# Mutating a minibinder against a Xanthomonadales DUF4166 protein

A tryptophan at the start of a greasy helix was the landmark of this site on a DUF4166 domain-containing protein from Xanthomonadales. The binder was a 91-residue miniprotein that met it with two helices.

Target sequence, possibly a single domain of the protein: MSACPADTSHPAVAATAAAPGLYRQVLGPRYDLLSARLRALHGRQGLRAYRGEVVAERGRSWLSRLCAWAARLPPAYAGAIEVEIAGDAASERWTRRFAGHAMPSRLWAQDGLLCERLGRVHFGFALDVEDGALAWRVERVRALGLALPARWFSGVRATESEQDGRYRFDVRAALPLAGLLVHYRGWLDVD

Starting binder: GPDLERALRRFLRLFKAAMRELIRRLERRRRRARNANPDDPDAFAELTEVRKAAIPLVFIFFAIAFKRFLDDFPDRRRRRRRHHRHRRRRR

A model of the two together, with the target as the first chain:
Amino acid sequence: MSACPADTSHPAVAATAAAPGLYRQVLGPRYDLLSARLRALHGRQGLRAYRGEVVAERGRSWLSRLCAWAARLPPAYAGAIEVEIAGDAASERWTRRFAGHAMPSRLWAQDGLLCERLGRVHFGFALDVEDGALAWRVERVRALGLALPARWFSGVRATESEQDGRYRFDVRAALPLAGLLVHYRGWLDVD
Amino acid sequence: GPDLERALRRFLRLFKAAMRELIRRLERRRRRARNANPDDPDAFAELTEVRKAAIPLVFIFFAIAFKRFLDDFPDRRRRRRRHHRHRRRRR
């Protein structure tokens, strides 16, 4: 059956050509413009875990802290991070762990977007490649069953890049008026 | 733990405080924009768009916070006690 043994019985053809991952599905030919570590990371499937370091900042206002708490965003922190990724070409589950806090999410490809469910909020991200780096821009949002204007979430952005031989991430979430909710950035050893 | 109704009233007071704080921030931005550029249509349009987004987002995030509060409140759900399941198999 093609869903079970045929797909898994293929020899480990190194290329993702036999089962393109989510990022190749969304980016198409632009996937090949990503730097080498990004292509390698997002081309893998199965269960993987990576370690690195993160610095996370929280907004200071009472309103931003309430919003961040409601969304289960991580606290301010500097130290070790672990990221576990499980999945295949159909979907991935990422669990980021630091500061005693876990941020599980589920990702899938739909309508040319990389979709991500974070708790009770569903995002559809447009992906762009700039100088080998991957940029995430909110294109679609649903929360509590309601479709919301994506422009309200323009302060939700992420960038992945390869710098100094390392995979780096930079994730920022801010809301109109409430301001910064969380900004975390760091690196992972993905080799 | 505290009575659920008392905890819910406290949570609603936090919501009112959040809405008052949001309104104060919008009014400060409005006054600054008018004082600095009273006739600048770009400044006024931007403030309007911020208000149109910020108010509904506070409602949405507070609804999310409320659902989290209910999920985490021990007495609310008559939690199926995992320690009631201490009859769980011991060797």

All structures and outcomes here are a structural model's predictions, plausible but untested by experiment.

At the start, the binder's first helix lay against target W62, L63 and L177. Its second ran from target W152 and P176, past L66, W69 and A70, to R72 and R120. Each candidate was made from the working design, the best one up to that point, and compared with it.

## L57F, K67Q and R68Y

This candidate was predicted to bind far worse and was dropped. Binder L57 had nestled among target W152, F153 and P176, while K67 and R68 lay near target R120 and R72, with R68 hydrogen-bonding to the target's W69 backbone. Removing like-charge pairs looked reasonable, but no reliable complex emerged. The lost bond or crowding by F57 may have outweighed any relief.

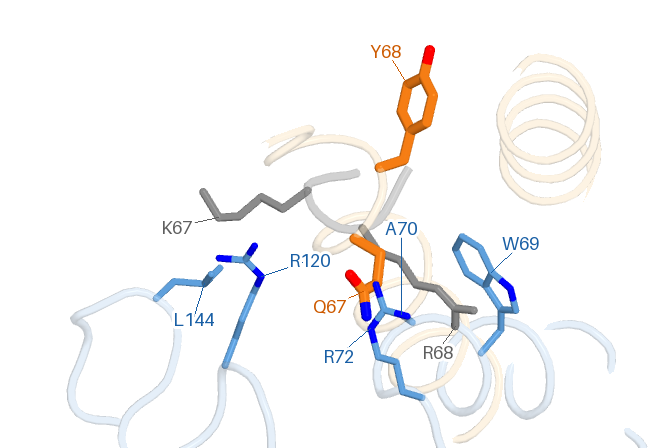
R68Y and K67Q overlaid on the earlier pose near target W69, R72 and R120, with old side chains gray, new ones orange and target residues blue. In every panel, a dashed line is a polar contact in that particular model; a bond that most other predictions lack is treated as absent in the text.

## I64M

Predicted affinity increased with this single mutation, which entered the working design. On the second helix, isoleucine had touched target A70 and L144. Methionine kept both and also reached target A71 and V121, while binder F61 picked up target L181. A longer, unbranched side chain probably fitted farther into this nonpolar recess.

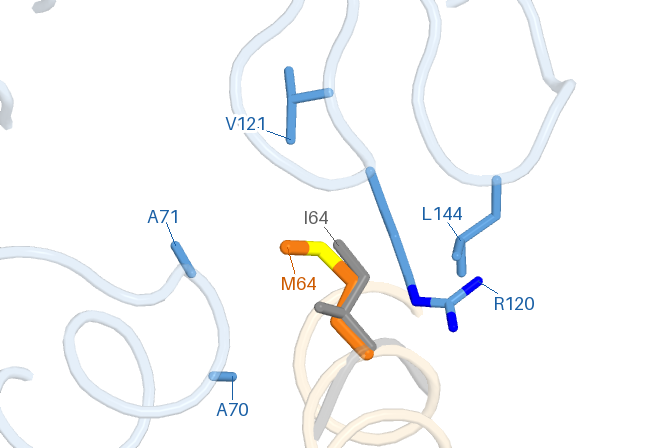
I64M among target A70, A71, V121 and L144.

## F11L and R25K

The pair improved predicted binding and was carried forward. Both lay on the first helix, where position 11 had no consistent target contact before or after. K25 kept the arginine's contact with target L177 and its hydrogen bond to that backbone, but lost the bonds to target S61 and A178. Binder E21 now bonded to S61, and binder A18 met target L63. These exchanges did not clearly explain the gain.

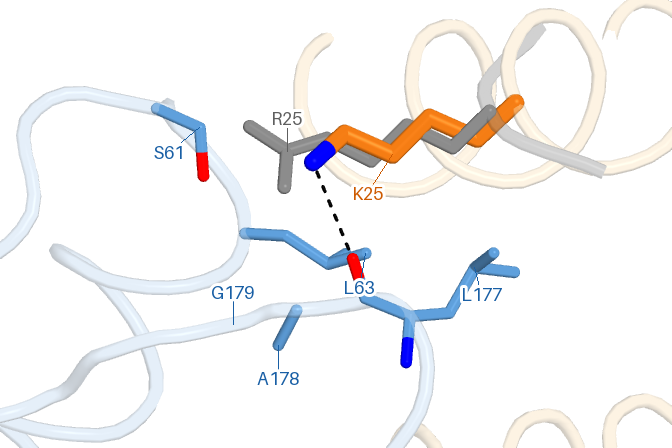
R25K beside target S61, L177 and A178.

## L14F, L22F and V50L

These enlargements gave a better predicted binder, the next working design. Binder F14 reached target R65 and L66, in addition to the W62 that leucine had touched. F22 stayed against target L63 and L177, and L50 on the second helix added target P176 to its L177 contact. Broader nonpolar coverage plausibly helped, despite the loss of binder E21's bond to target S61, but no mutation could be credited alone.

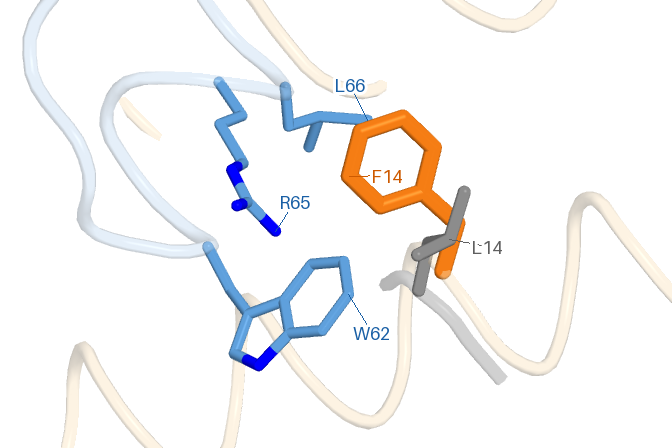
L14F against target W62, R65 and L66.

## K25M, A53I and K67D

Predicted binding was sharply reduced, and the candidate was discarded. Binder K25 had rested on target L177, A53 on target W152 and P176, and K67 on target R120 and L144. Aspartate might have paired with R120, but the model could not place this binder with confidence. Isoleucine may have been too bulky at 53, or aspartate too short to cover L144.

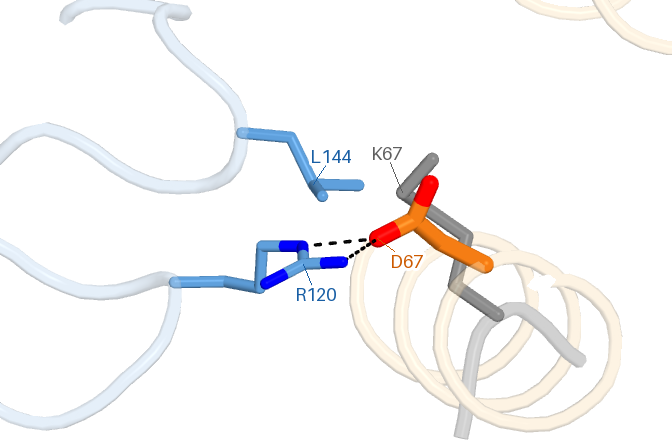
K67D near target R120 and L144.

## A17W and E21S

This candidate scored far below the working design and was set aside. Binder A17 had sat against target W62, while E21 touched target S61 and W62 and bonded to the W62 backbone. Neither replacement kept a lasting contact, and binder L11, F14 and A18 lost contacts too. Tryptophan may have pushed the first helix away, or serine may have been too short to anchor it.

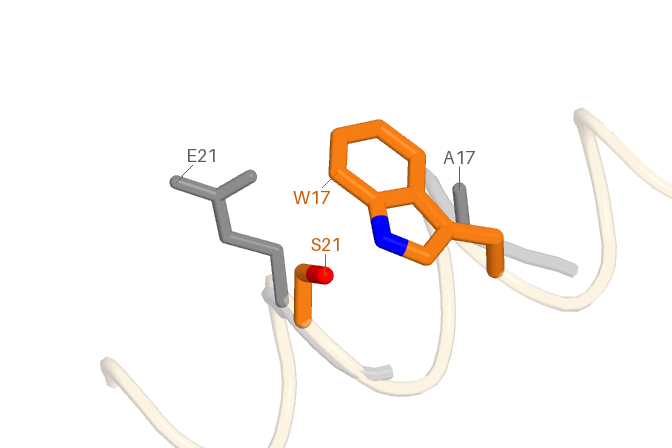
E21S and A17W, with the old binder overlaid on the new pose and no target residue near enough to draw.

## F22S, A65H and D71R

The result was a much poorer predicted binder, and nothing was kept. With no trustworthy pose, only the old contacts offered clues. Serine removed binder F22's ring from target L63 and L177. Histidine added bulk where binder A65 fitted against target L66, W69 and A70. Arginine replaced binder D71's salt bridge to target R120 with a likely repulsion. Any of these could have hurt.

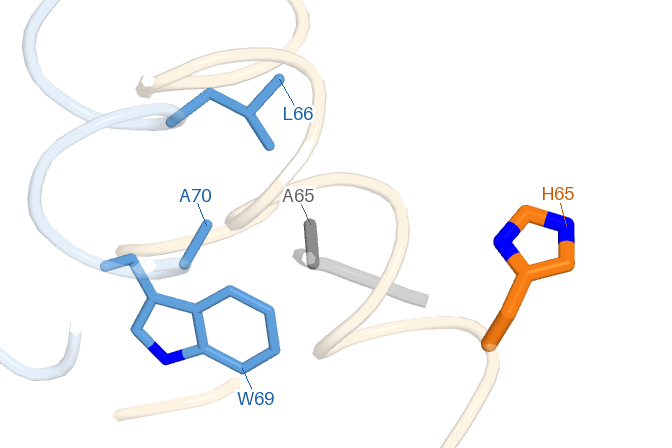
A65H overlaid on the earlier pose beside target L66, W69 and A70.

## E21D, E46R and I60V

Predicted affinity rose, and all three joined the working design. The shorter binder D21 hydrogen-bonded to target S61 and the L63 backbone, in place of glutamate's bond to the W62 backbone, and binder K25 also bonded to S61. Aspartate plausibly suited the exposed backbone NH groups at the start of this target helix. On the second binder helix, position 46 stayed off the target, while V60 gave up target L148 and only grazed A143 and L144. Their separate effects were not resolved.

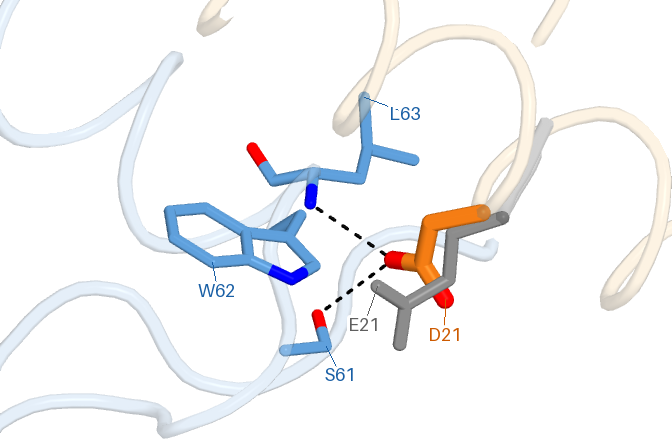
E21D beside target S61, W62 and L63.

## A18P, M64I and D72L

This combination was predicted to bind much worse and was rejected. No dependable complex was found. Proline probably disrupted the first helix where binder A18 touched target L66. M64I undid the earlier gain around target A71 and V121, and leucine could not keep binder D72's salt bridge to target R72.

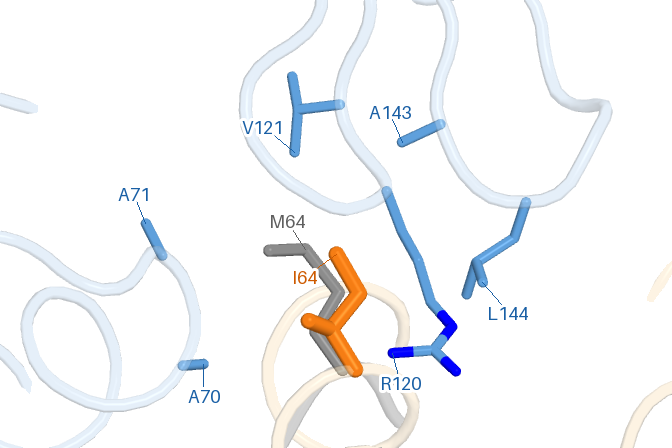
M64I among target A70, A71, V121 and L144.

## A17R, V58A and D75E

Predicted affinity decreased steeply, so the working design stood. Binder R17 lost alanine's contact with target W62, A58 lost valine's faint touch on target L63, and loop position 75 remained off the target. Binder L11 and F14 also came away from target W69, suggesting that the first helix had been unsettled, perhaps by the bulk at 17.

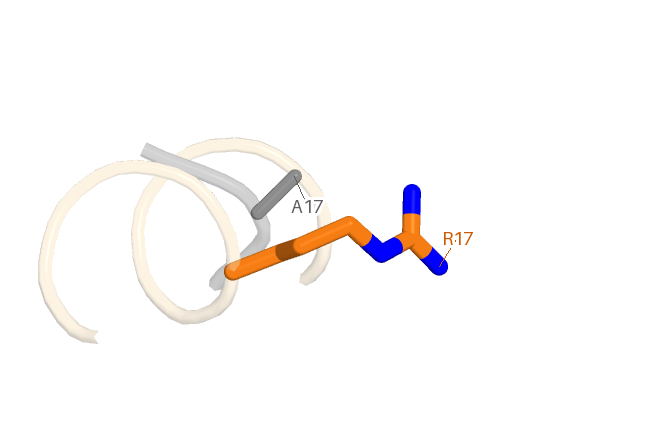
A17R, with the old binder overlaid on the new pose and no target residue near enough to draw.

## K25G and F61L

The pair scored far below the working design and went no further. Glycine, a poor helix former, removed binder K25's bond to target S61 and its contact with L177. Leucine shrank binder F61, which had spanned target C67 and L175. Either loss was a plausible cause, but the pose was too uncertain to tell.

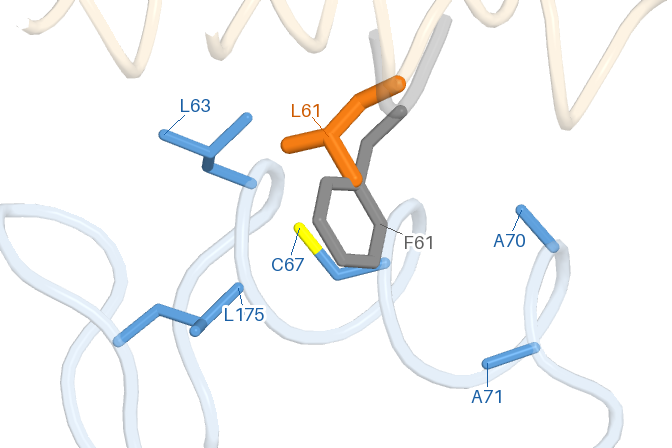
F61L near target L63, C67 and L175.

## K52F

This mutation alone greatly reduced predicted binding and was not kept. On the second helix, K52 had only brushed target W152, and phenylalanine made no stable contact. Instead the binder shifted: F14 left target W62 and R65, while binder K16 and R20 met target L144 and L146. An extra hydrophobic group at the rim may have favored a different arrangement.

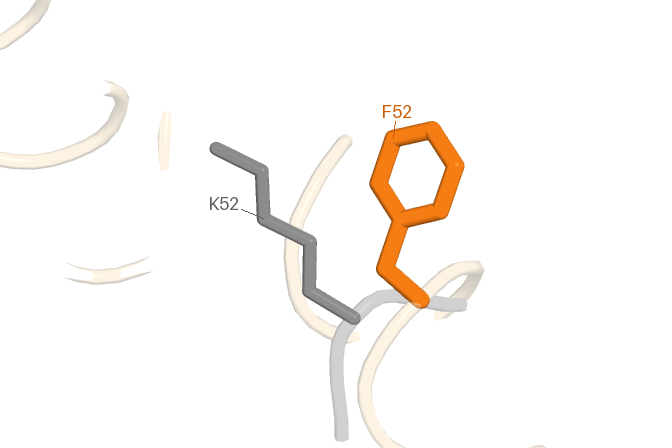
K52F, with no target residue near enough to draw.

## L11F and R87H

Predicted binding was essentially unchanged, and the working design was retained. Binder L11 had by now come to rest on target W69, and phenylalanine did likewise. Position 87, in the tail, stayed clear of the target. Binder F62 gained target L63, while binder F15 and A65 lost target L66 and A70 respectively, apparently an even trade.

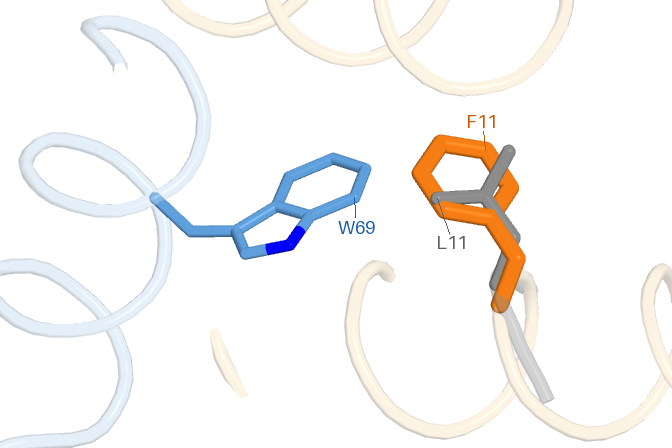
L11F against target W69.

## F15Y and A53V

This was a far poorer predicted binder and was discarded. Binder Y15 still touched target L66, and V53 still touched target W152 and P176, so the contacts did not explain the drop. A hydroxyl in greasy surroundings could have been costly, as could a branched side chain where alanine had fitted closely.

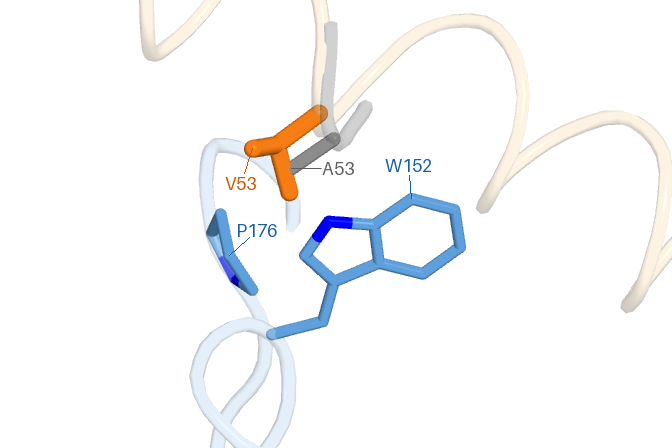
A53V against target W152 and P176.

## A17R, P56G and H84G

Predicted affinity fell a long way, and these mutations were left behind. This time binder R17 stayed against target W62, although binder D21 lost that contact. G56 only skimmed target W152, which the proline ring had covered, and tail position 84 touched nothing either way. Crowding at 17 or lost packing at 56 may have been responsible.

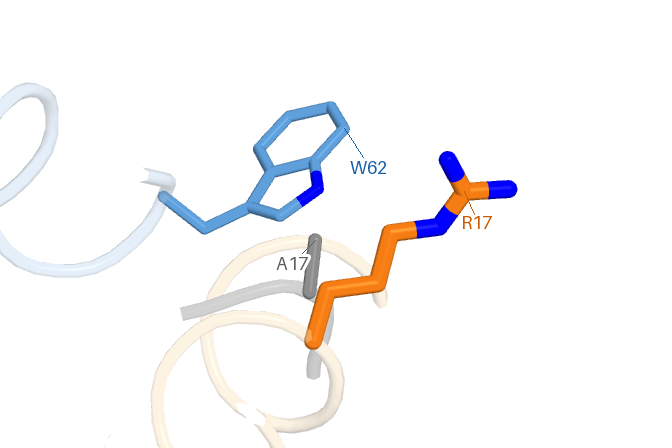
A17R beside target W62.

## L11F

On its own, this reversion scored about level with the working design, which kept leucine. Either side chain lay against target W69, and the surrounding contacts changed just as they had with R87H present. That suggested R87H had mattered little, and hinted that R25K drove the earlier gain with F11L, though in a different background.

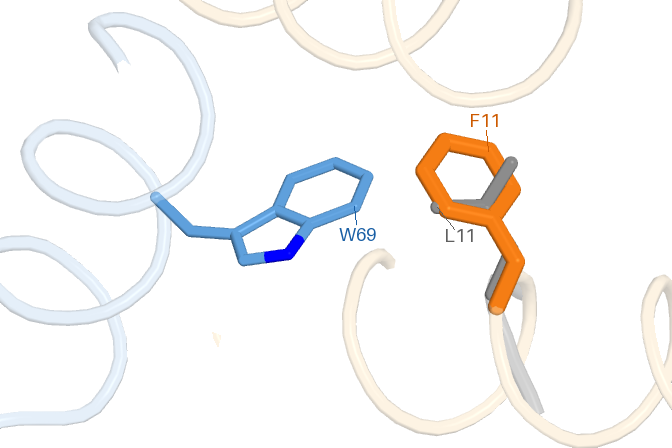
L11F beside target W69.

## A18G, V60I and R68M

The candidate was predicted to bind far worse and was dropped. It yielded no credible pose. Glycine removed binder A18's methyl group from target L66, and methionine could not reproduce binder R68's bond to the target's W69 backbone. Isoleucine at 60, where valine skimmed target A143 and L144, had been tolerated earlier and seemed the least likely culprit.

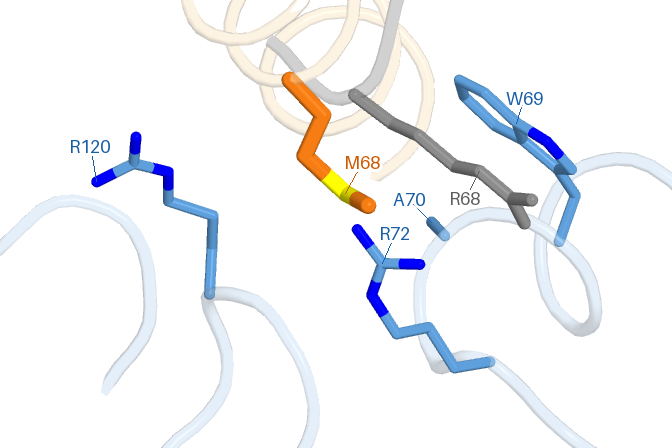
R68M near target W69, A70, R72 and R120.

## The final design

The best design overall carried F11L, L14F, E21D, L22F, R25K, E46R, V50L, I60V and I64M. It was predicted to bind far better than the start, with a confidently modelled interface.

Final binder: GPDLERALRRLLRFFKAAMRDFIRKLERRRRRARNANPDDPDAFARLTELRKAAIPLVFVFFAMAFKRFLDDFPDRRRRRRRHHRHRRRRR

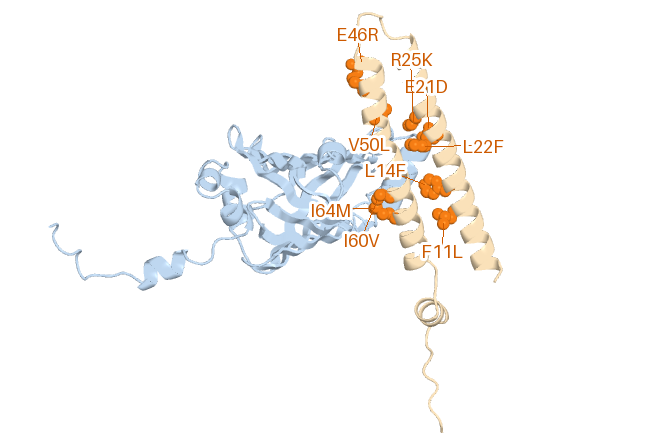
The final complex, with the target pale blue, the binder pale orange and side chains that differ from the start as orange spheres.

## What this target wants

The predictions favored broad nonpolar coverage. That meant binder F14 across target W62, L66 and W69, binder F22 and L50 around target L177, binder L57 against target W152 and F153, and binder F61 against target C67 and L175. A flexible methionine at 64, reaching target A71 and V121, was the only gain isolated by a single mutation. Position 11 accepted leucine or phenylalanine.

At the edges, the favored design placed binder D21 and K25 at target S61, binder R68 at the target's W69 backbone, and binder D71 and D72 opposite target R120 and R72.

The predictions argued directly against phenylalanine at binder position 52. They also leaned against enlarging binder A17, A53 or A65, introducing glycine or proline at helical contacts, and removing the salt bridges, although those changes were only ever tested alongside others.